Q: What is the target, and what is the starting design?

A: The target is an AtuA-like ferredoxin-fold domain-containing protein, possibly just one domain of it: MGIPVHELAHARAGDKGDTSNIGVFGYDDDSYQILKKELTATHVENELEEIVEGSVTRYDLPQLNGFNFVLEGALAGGVTTSARIDTHGKSLSYALLDIEVDHSYDC

The starting binder is a nanobody: QVQLVQSGGGLVQAGGSLRLSCAASVRDVSDYFVGWYRQAPGKQRELVADIDMDDDTFYADSGKGRFTISRDNAKNTVYLQMNRLKPEDTAVYYCHALFFDEGVSEAWGQGTQVTVSS

Predicted structure:
Amino acid sequence: MGIPVHELAHARAGDKGDTSNIGVFGYDDDSYQILKKELTATHVENELEEIVEGSVTRYDLPQLNGFNFVLEGALAGGVTTSARIDTHGKSLSYALLDIEVDHSYDC
Amino acid sequence: QVQLVQSGGGLVQAGGSLRLSCAASVRDVSDYFVGWYRQAPGKQRELVADIDMDDDTFYADSGKGRFTISRDNAKNTVYLQMNRLKPEDTAVYYCHALFFDEGVSEAWGQGTQVTVSS
């Protein structure tokens, strides 16, 4: 029943200092409502715990059907590998887009 | 406080082109996400295109292949090039920005009318 975030949304990424910003924008209102319920800051923090050692905060942007996630300490220890070196948090956006969220029914 | 100033709209015949501009007036804004949205009468505002801090872009299906978003960081300006315009593209176009200086803040441009005649 889980589906990856990228089926519901696209993402934008950028870093400021040691903080990464990942915007997640649902393709439509239905996608946004699923993400609003399922893609919580706690869910993201748990799914990315091996990459992000700091906190995750979710800011809701309802006029945009989206969110901005602030990931603190995001580059500590696990984000960069030889295949995924990206200092602007782009690797984190790909990881976030692969998180699975529970869909209440098959569509 | 960040202000976004839009320009470049107007009346154009179907098949024509327009370039919209969105300039941020605050000099010390370092990083931001920008998107173009539009709203036709009686409809909800919808995303057209956006661009992240690495200049990666996303396009909604309505303008894919016809519209191009770009950024000129030296001018602190984001553009929407709209080609092969259709009457269905008639709307008020808004730019929107997210800024990350102290948490997350957002700003909307004032809106610019695009009218495409058949």
């Amino acid at each position: 029943m889980g589906i990856p975030v990228h089926e519901l949304a696209h993402a934008r990424a950028g870093d400021k200092g040691d903080t990464s910003n990942i915007g997640v924008f649902g393709y439509d209102d239905d996608s946004y409502q699923i993400l609003k319920k399922e893609l919580t800051a706690t869910h993201v923090e748990n799914e990315l715990e091996e990459i992000v050692e700091g906190s995750v905060t979710r800011y809701d942007l309802p006029q945009l059907n989206g969110f901005n996630f602030v990931l603190e300490g995001a580059l500590a220890g696990g984000v960069t590998t030889s295949a995924r070196i990206d200092t602007h948090g782009k690797s984190l956006s790909y990881a976030l887009l692969d998180i699975e969220v529970d869909h209440s029914y098959d569509c | 406080q960040v202000q976004l100033v839009q320009s470049g709209g107007g009346l154009v015949q179907a098949g024509g082109s327009l370039r919209l501009s969105c300039a941020a007036s605050v000099r010390d804004v370092s990083d931001y996400f920008v998107g173009w949205y539009r709203q036709a009468p009686g409809k909800q505002r919808e995303l057209v295109a956006d661009i992240d801090m690495d200049d990666d872009t996303f396009y909604a299906d309505s303008g894919k292949g016809r519209f191009t978003i770009s950024r000129d960081n030296a001018k602190n300006t984001v553009y929407l090039q709209m080609n092969r315009l259709k009457p269905e593209d008639t709307a008020v176009y808004y730019c929107h920005a997210l800024f990350f200086d102290e948490g997350v803040s957002e700003a909307w441009g004032q809106g610019t009318q695009v009218t495409v005649s058949s």

Numbering runs sequentially along each chain, not by an antibody scheme. Structures and effects on binding are all computed estimates, not measurements.

Q: How does the nanobody sit?

A: It lies against the target's strands and nearby helices. In CDR2, binder D50 and D52 meet target R12, while D56 pairs with target K90. Binder F33 in CDR1 covers target R12, A13 and N21. CDR3 reaches target F25, L61 and N68, and framework residues Y37 and W108 rest on target L64. Each trial alters the best design so far, called the template.

Q: What does F100E+D101M do in CDR3?

A: Binder F100 packs against target N21 and N68, and D101 forms a salt bridge with target K16. The pair is predicted to be deleterious. E100 touches target T19 instead, and M101 finds no lasting partner. Either the lost ring packing or the lost charge pair could be responsible.

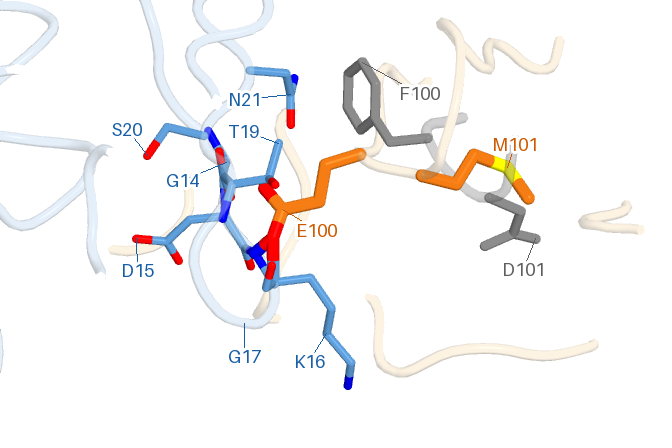
F100E+D101M near target K16, T19 and N21, with old side chains gray, new ones orange and target residues blue. Here and below, any dashes link polar atoms that lie close in one sampled model; a bond that most other predictions lack is treated as absent in the text.

Q: What about D54G in CDR2?

A: Binder D54 only grazes target A13 and K90. The change is computed to be favorable and enters the template. G54 merely brushes A13, so contacts do not explain the gain. Glycine may ease the loop's turn, or removing one of several clustered aspartates may reduce repulsion.

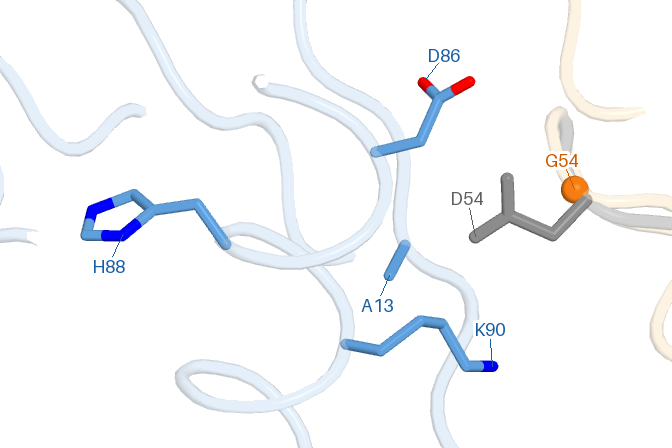
D54G beside target A13, H88 and K90.

Q: How does D52M+V104P fare?

A: Binder D52 lies against target R12 and A13, hydrogen-bonds to the A13 backbone and, in this template, pairs with target K90. V104 in CDR3 contacts target Y59 and N68. The combination is predicted to be strongly deleterious, and no reliable binding arrangement emerges. Methionine cannot reproduce aspartate's charge pairing, though proline may also disturb CDR3.

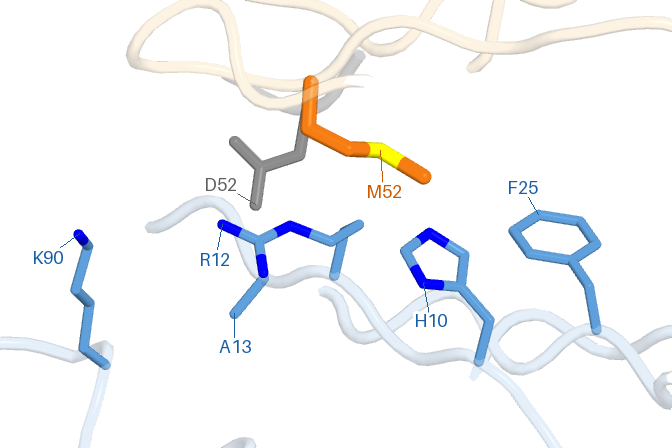
D52M near target R12, A13 and K90.

Q: And D52L+D56S?

A: These two binder aspartates both form salt bridges with target K90, and D52 also holds the A13 backbone. Replacing them is computed to be highly unfavorable. The binder cannot be placed with confidence, plausibly because CDR2 loses two negative charges facing a positive patch.

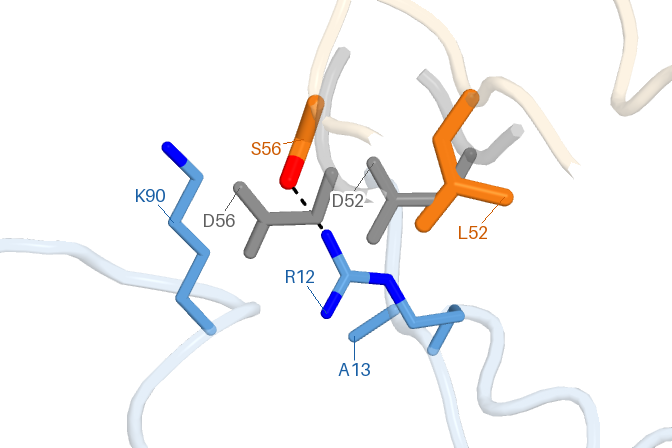
D52L+D56S with target R12, A13 and K90.

Q: What happens with D101R?

A: Binder D101 pairs with target K16. Reversing its charge is predicted to be deleterious. R101 hardly reaches K16, and binder W108 loses its hydrogen bond to target Q63. Replacing an attraction with two nearby positive charges is a likely cause.

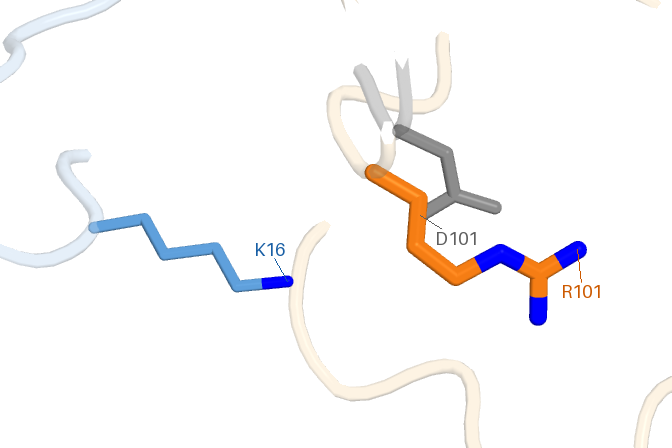
D101R next to target K16.

Q: What is the result of F33V+M53W?

A: Binder F33 spans target R12, A13 and N21. M53 in CDR2 rests on target G14 and makes a backbone-to-backbone hydrogen bond with A13. A large unfavorable effect is computed. V33 touches only R12 and F25, while W53 lies on A13 and G14 without the backbone bond. Binder D52 also loses its bond to A13, despite gaining a salt bridge with R12. Together, the changes appear to loosen the hold on this strand.

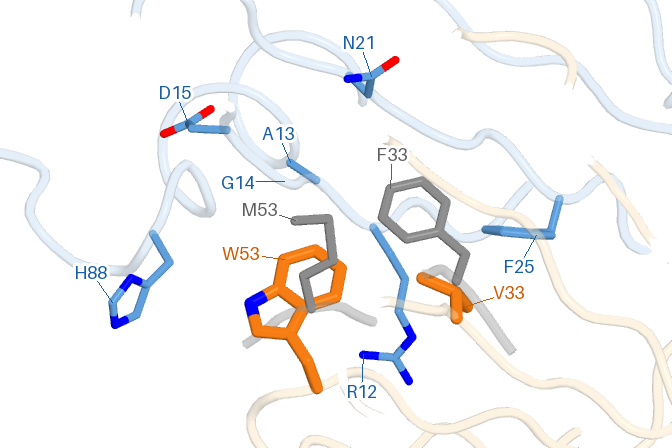
F33V+M53W among target R12, A13, G14, N21 and F25.

Q: Where does D52Y+L98G lead?

A: Binder D52 engages target R12, A13 and K90, and L98 in CDR3 sits on target F25 and L61. This pair is predicted to be severely deleterious. The binder shifts: Y52 reaches target N21, G23, F25 and N68, G98 has no stable contact, and binder F33 leaves its usual partners for target L61. Tyrosine's new contacts apparently cannot make up for the lost charge pair and hydrophobic packing.

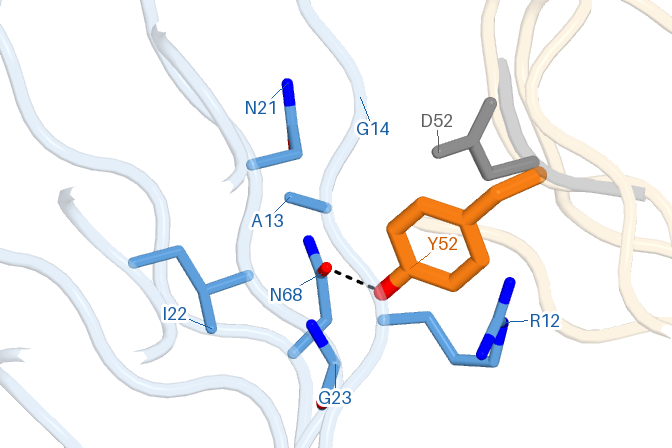
D52Y with target R12, N21, G23 and N68, the old binder laid onto the new pose.

Q: How about G54Y+F99Y?

A: Binder G54 just brushes target A13, and F99 in CDR3 has no steady contact. The pair is predicted to be beneficial, and both join the template. Y54 packs against target A13, G89 and K90, and hydrogen-bonds to D15 and the G89 backbone. Y99 still has no lasting partner. The ring and hydroxyl at 54 are the likelier explanation, although Y54 is not tested alone. The gain comes despite binder D101 losing its salt bridge to target K16, and W108 its bond to target Q63.

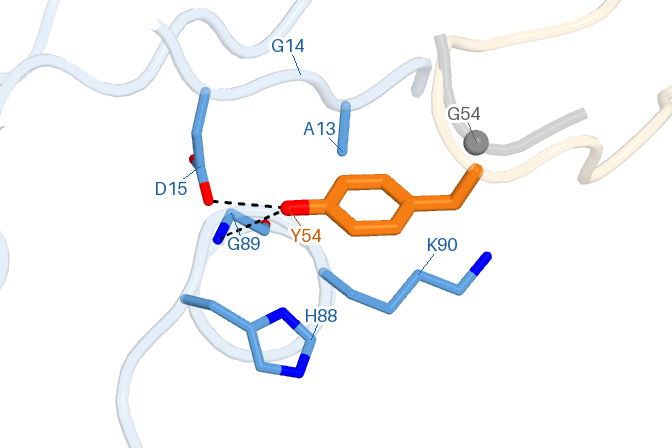
G54Y beside target A13, D15, G89 and K90.

Q: What does D28A+Y32L do in CDR1?

A: Neither binder residue makes steady contact with the target. The pair is computed to be favorable, so the template takes both. A28 and L32 make no steady contact either, leaving the gain unexplained by the interface. An effect on the loop's shape is possible.

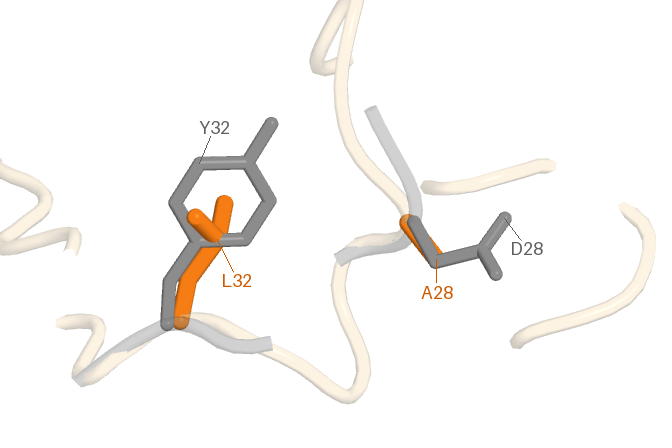
D28A+Y32L, with no target residue close enough to draw.

Q: What comes of D52L+F58S?

A: Binder D52 holds target R12, A13 and K90, while F58 in CDR2 lies against target H10 and Y27. The changes are predicted to be strongly deleterious, with no dependable pose. Polar bonding and aromatic packing disappear together, so their shares cannot be separated.

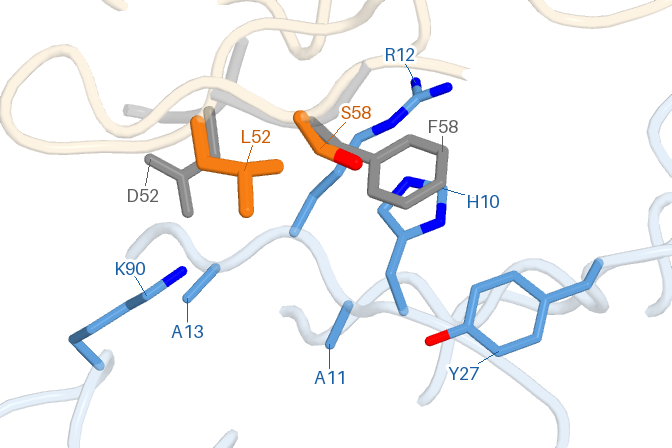
D52L+F58S near target H10, R12, Y27 and K90, the variant laid onto the earlier design's pose.

Q: And F33M+V104P?

A: Binder F33 now covers target R12, A13, G14 and N21, and V104 touches target Y59 and N68. The result is computed to be unfavorable. M33 keeps all its partners but N21, and P104 keeps only Y59. Binder F100 trades target N68 for V70. Thinner packing around N21 and N68 may account for the decline.

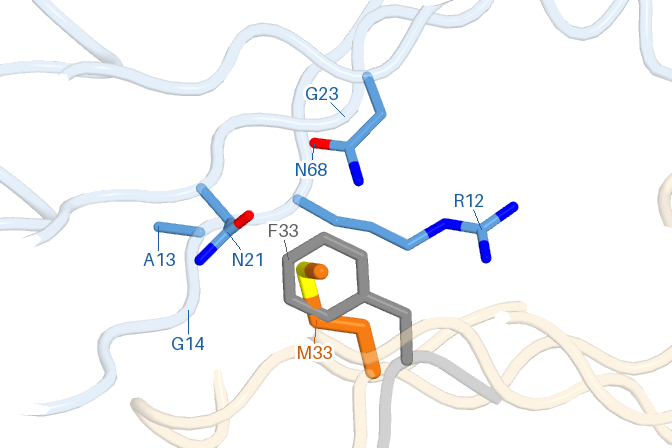
F33M near target R12, A13, G14 and N21.

Q: What does G35L do?

A: Binder G35, in CDR1, has only a glancing contact with target R12. Leucine here is predicted to be highly deleterious. L35 reaches target F25, but binder Y37 loses a hydrogen bond it makes to R12 in the template. Glycine probably leaves room that the arginine needs.

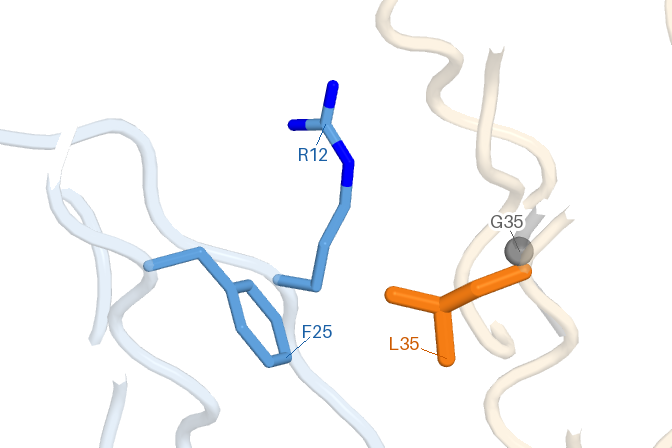
G35L beside target R12 and F25.

Q: How does L98E fare?

A: Binder L98 rests on target F25 and L61. The change is computed to be strongly unfavorable. E98 gains a salt bridge with target R12 and a hydrogen bond to N68, but leaves both hydrophobic partners. Binder Y37 loses its bond to R12, and F100 its contact with N68. The new polar bonds probably cannot repay the cost of placing a charge beside a greasy patch.

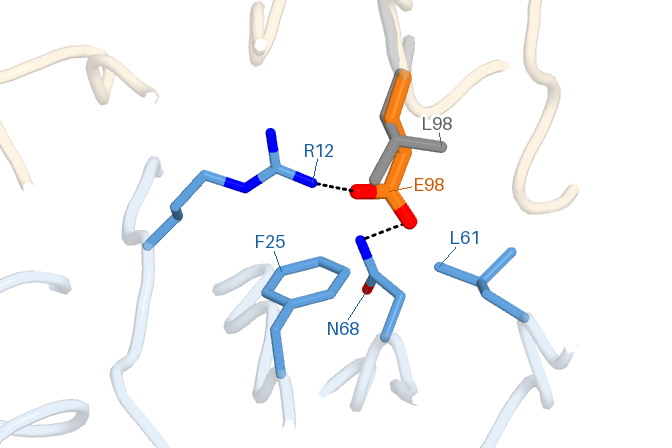
L98E among target R12, F25, L61 and N68.

Q: What about M53F+V104E?

A: Binder M53 bonds to the target's A13 backbone and packs against G14, and V104 meets target Y59 and N68. A large deleterious effect is predicted. F53 preserves both interactions, while E104 retains only Y59, and binder L98 loses target F25. Glutamate may unsettle CDR3 packing, but these modest differences do not fully explain so large a drop.

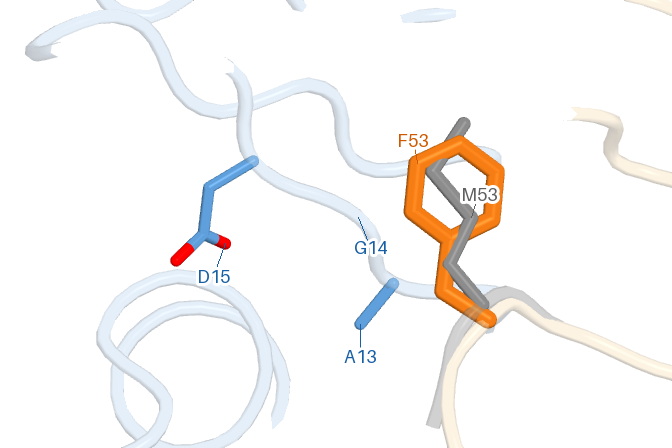
M53F beside target A13, G14 and D15.

Q: What happens with F33V+L98M?

A: Binder F33 covers target R12, A13, G14 and N21, and L98 covers target F25 and L61. The pair is computed to be very unfavorable. V33 keeps only R12, whereas M98 keeps both partners and adds N68. Binder F100 trades target N68 for G14, and D101 regains target K16. Valine seems too short for this surface, though methionine may contribute to the loss.

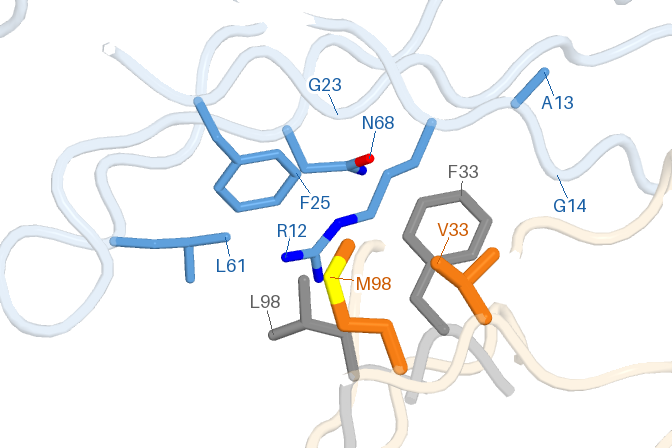
F33V+L98M with target R12, A13, G14, F25 and L61.

Q: And D50L+F100H?

A: Binder D50 hydrogen-bonds to target H10 and forms a salt bridge with R12, while F100 contacts target N21 and N68. These changes are predicted to be severely deleterious, and the complex has no trustworthy arrangement. Leucine can make neither of aspartate's bonds, a plausible cause, although histidine also makes position 100 more polar.

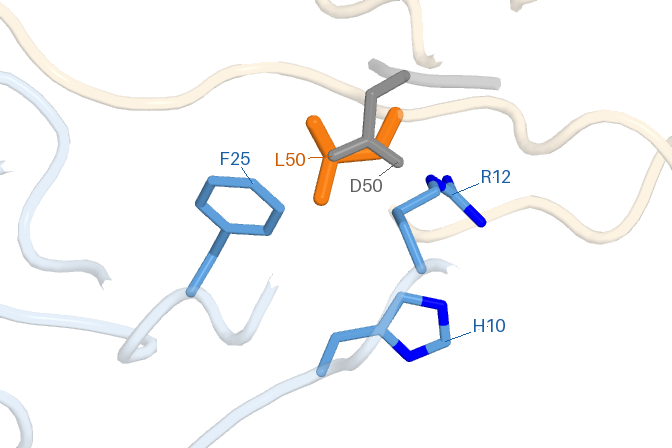
D50L near target H10, R12 and F25.

Q: What is the effect of G35L+D50E?

A: Binder G35 grazes target R12, and D50 bonds to both H10 and R12. The pair is computed to be highly unfavorable, again without a reliable pose. Both larger side chains may crowd R12. Since G35L alone is already strongly deleterious in the predictions, this says little about glutamate at 50.

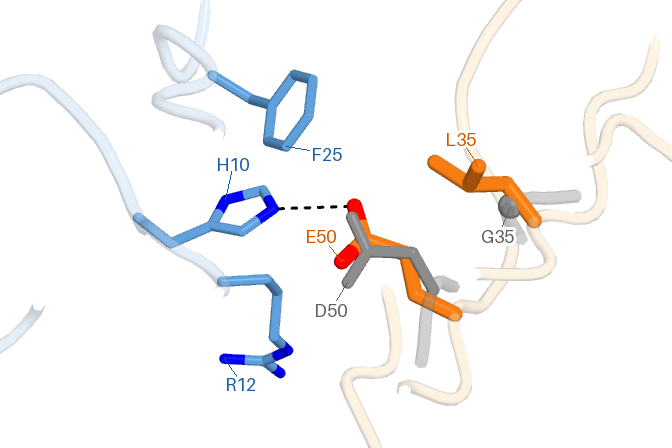
G35L+D50E with target H10, R12 and F25.

Q: Which design comes out best overall?

A: It carries D28A+Y32L+D54Y+F99Y, with position 54 reaching tyrosine by way of glycine. Its interface is modelled with confidence, and the changes together are predicted to be strongly beneficial relative to the start.

Its sequence is: QVQLVQSGGGLVQAGGSLRLSCAASVRAVSDLFVGWYRQAPGKQRELVADIDMYDDTFYADSGKGRFTISRDNAKNTVYLQMNRLKPEDTAVYYCHALYFDEGVSEAWGQGTQVTVSS

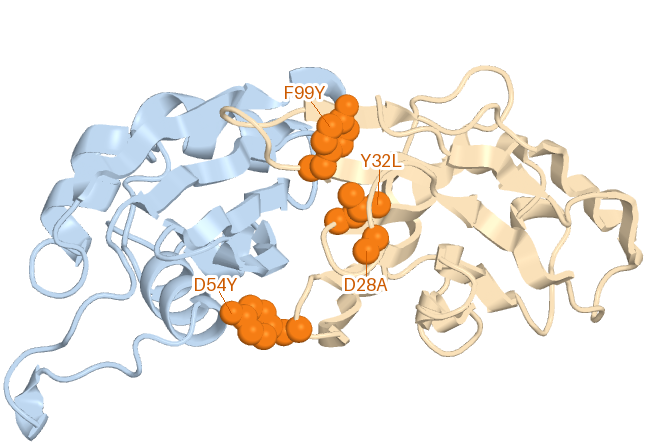
The final complex, with the target pale blue, the binder pale orange and side chains that differ from the start as orange spheres.

Q: What does this target want from a binder?

A: The predictions favor a close-fitting site for target R12: aspartate at binder 50 to pair with it, Y37 to hydrogen-bond to it, F33 against it and glycine at 35 to leave room. They favor acidic residues at binder 52 and 56 facing target K90, M53 along the target's A13 and G14, and tyrosine at 54 reaching target D15 and G89.

Around this polar center, they favor hydrophobic packing: binder L98 on target F25 and L61, F58 on H10 and Y27, F100 on N21 and N68, and V104 on Y59 and N68.

The clearest things to avoid, each predicted to be deleterious alone, are leucine's bulk at binder 35, a negative charge at 98 and a positive one at 101. Replacing D50 or D52, or shrinking F33, also looks costly, though that evidence comes only from paired changes. A new contact is not enough when it displaces ones that already fit.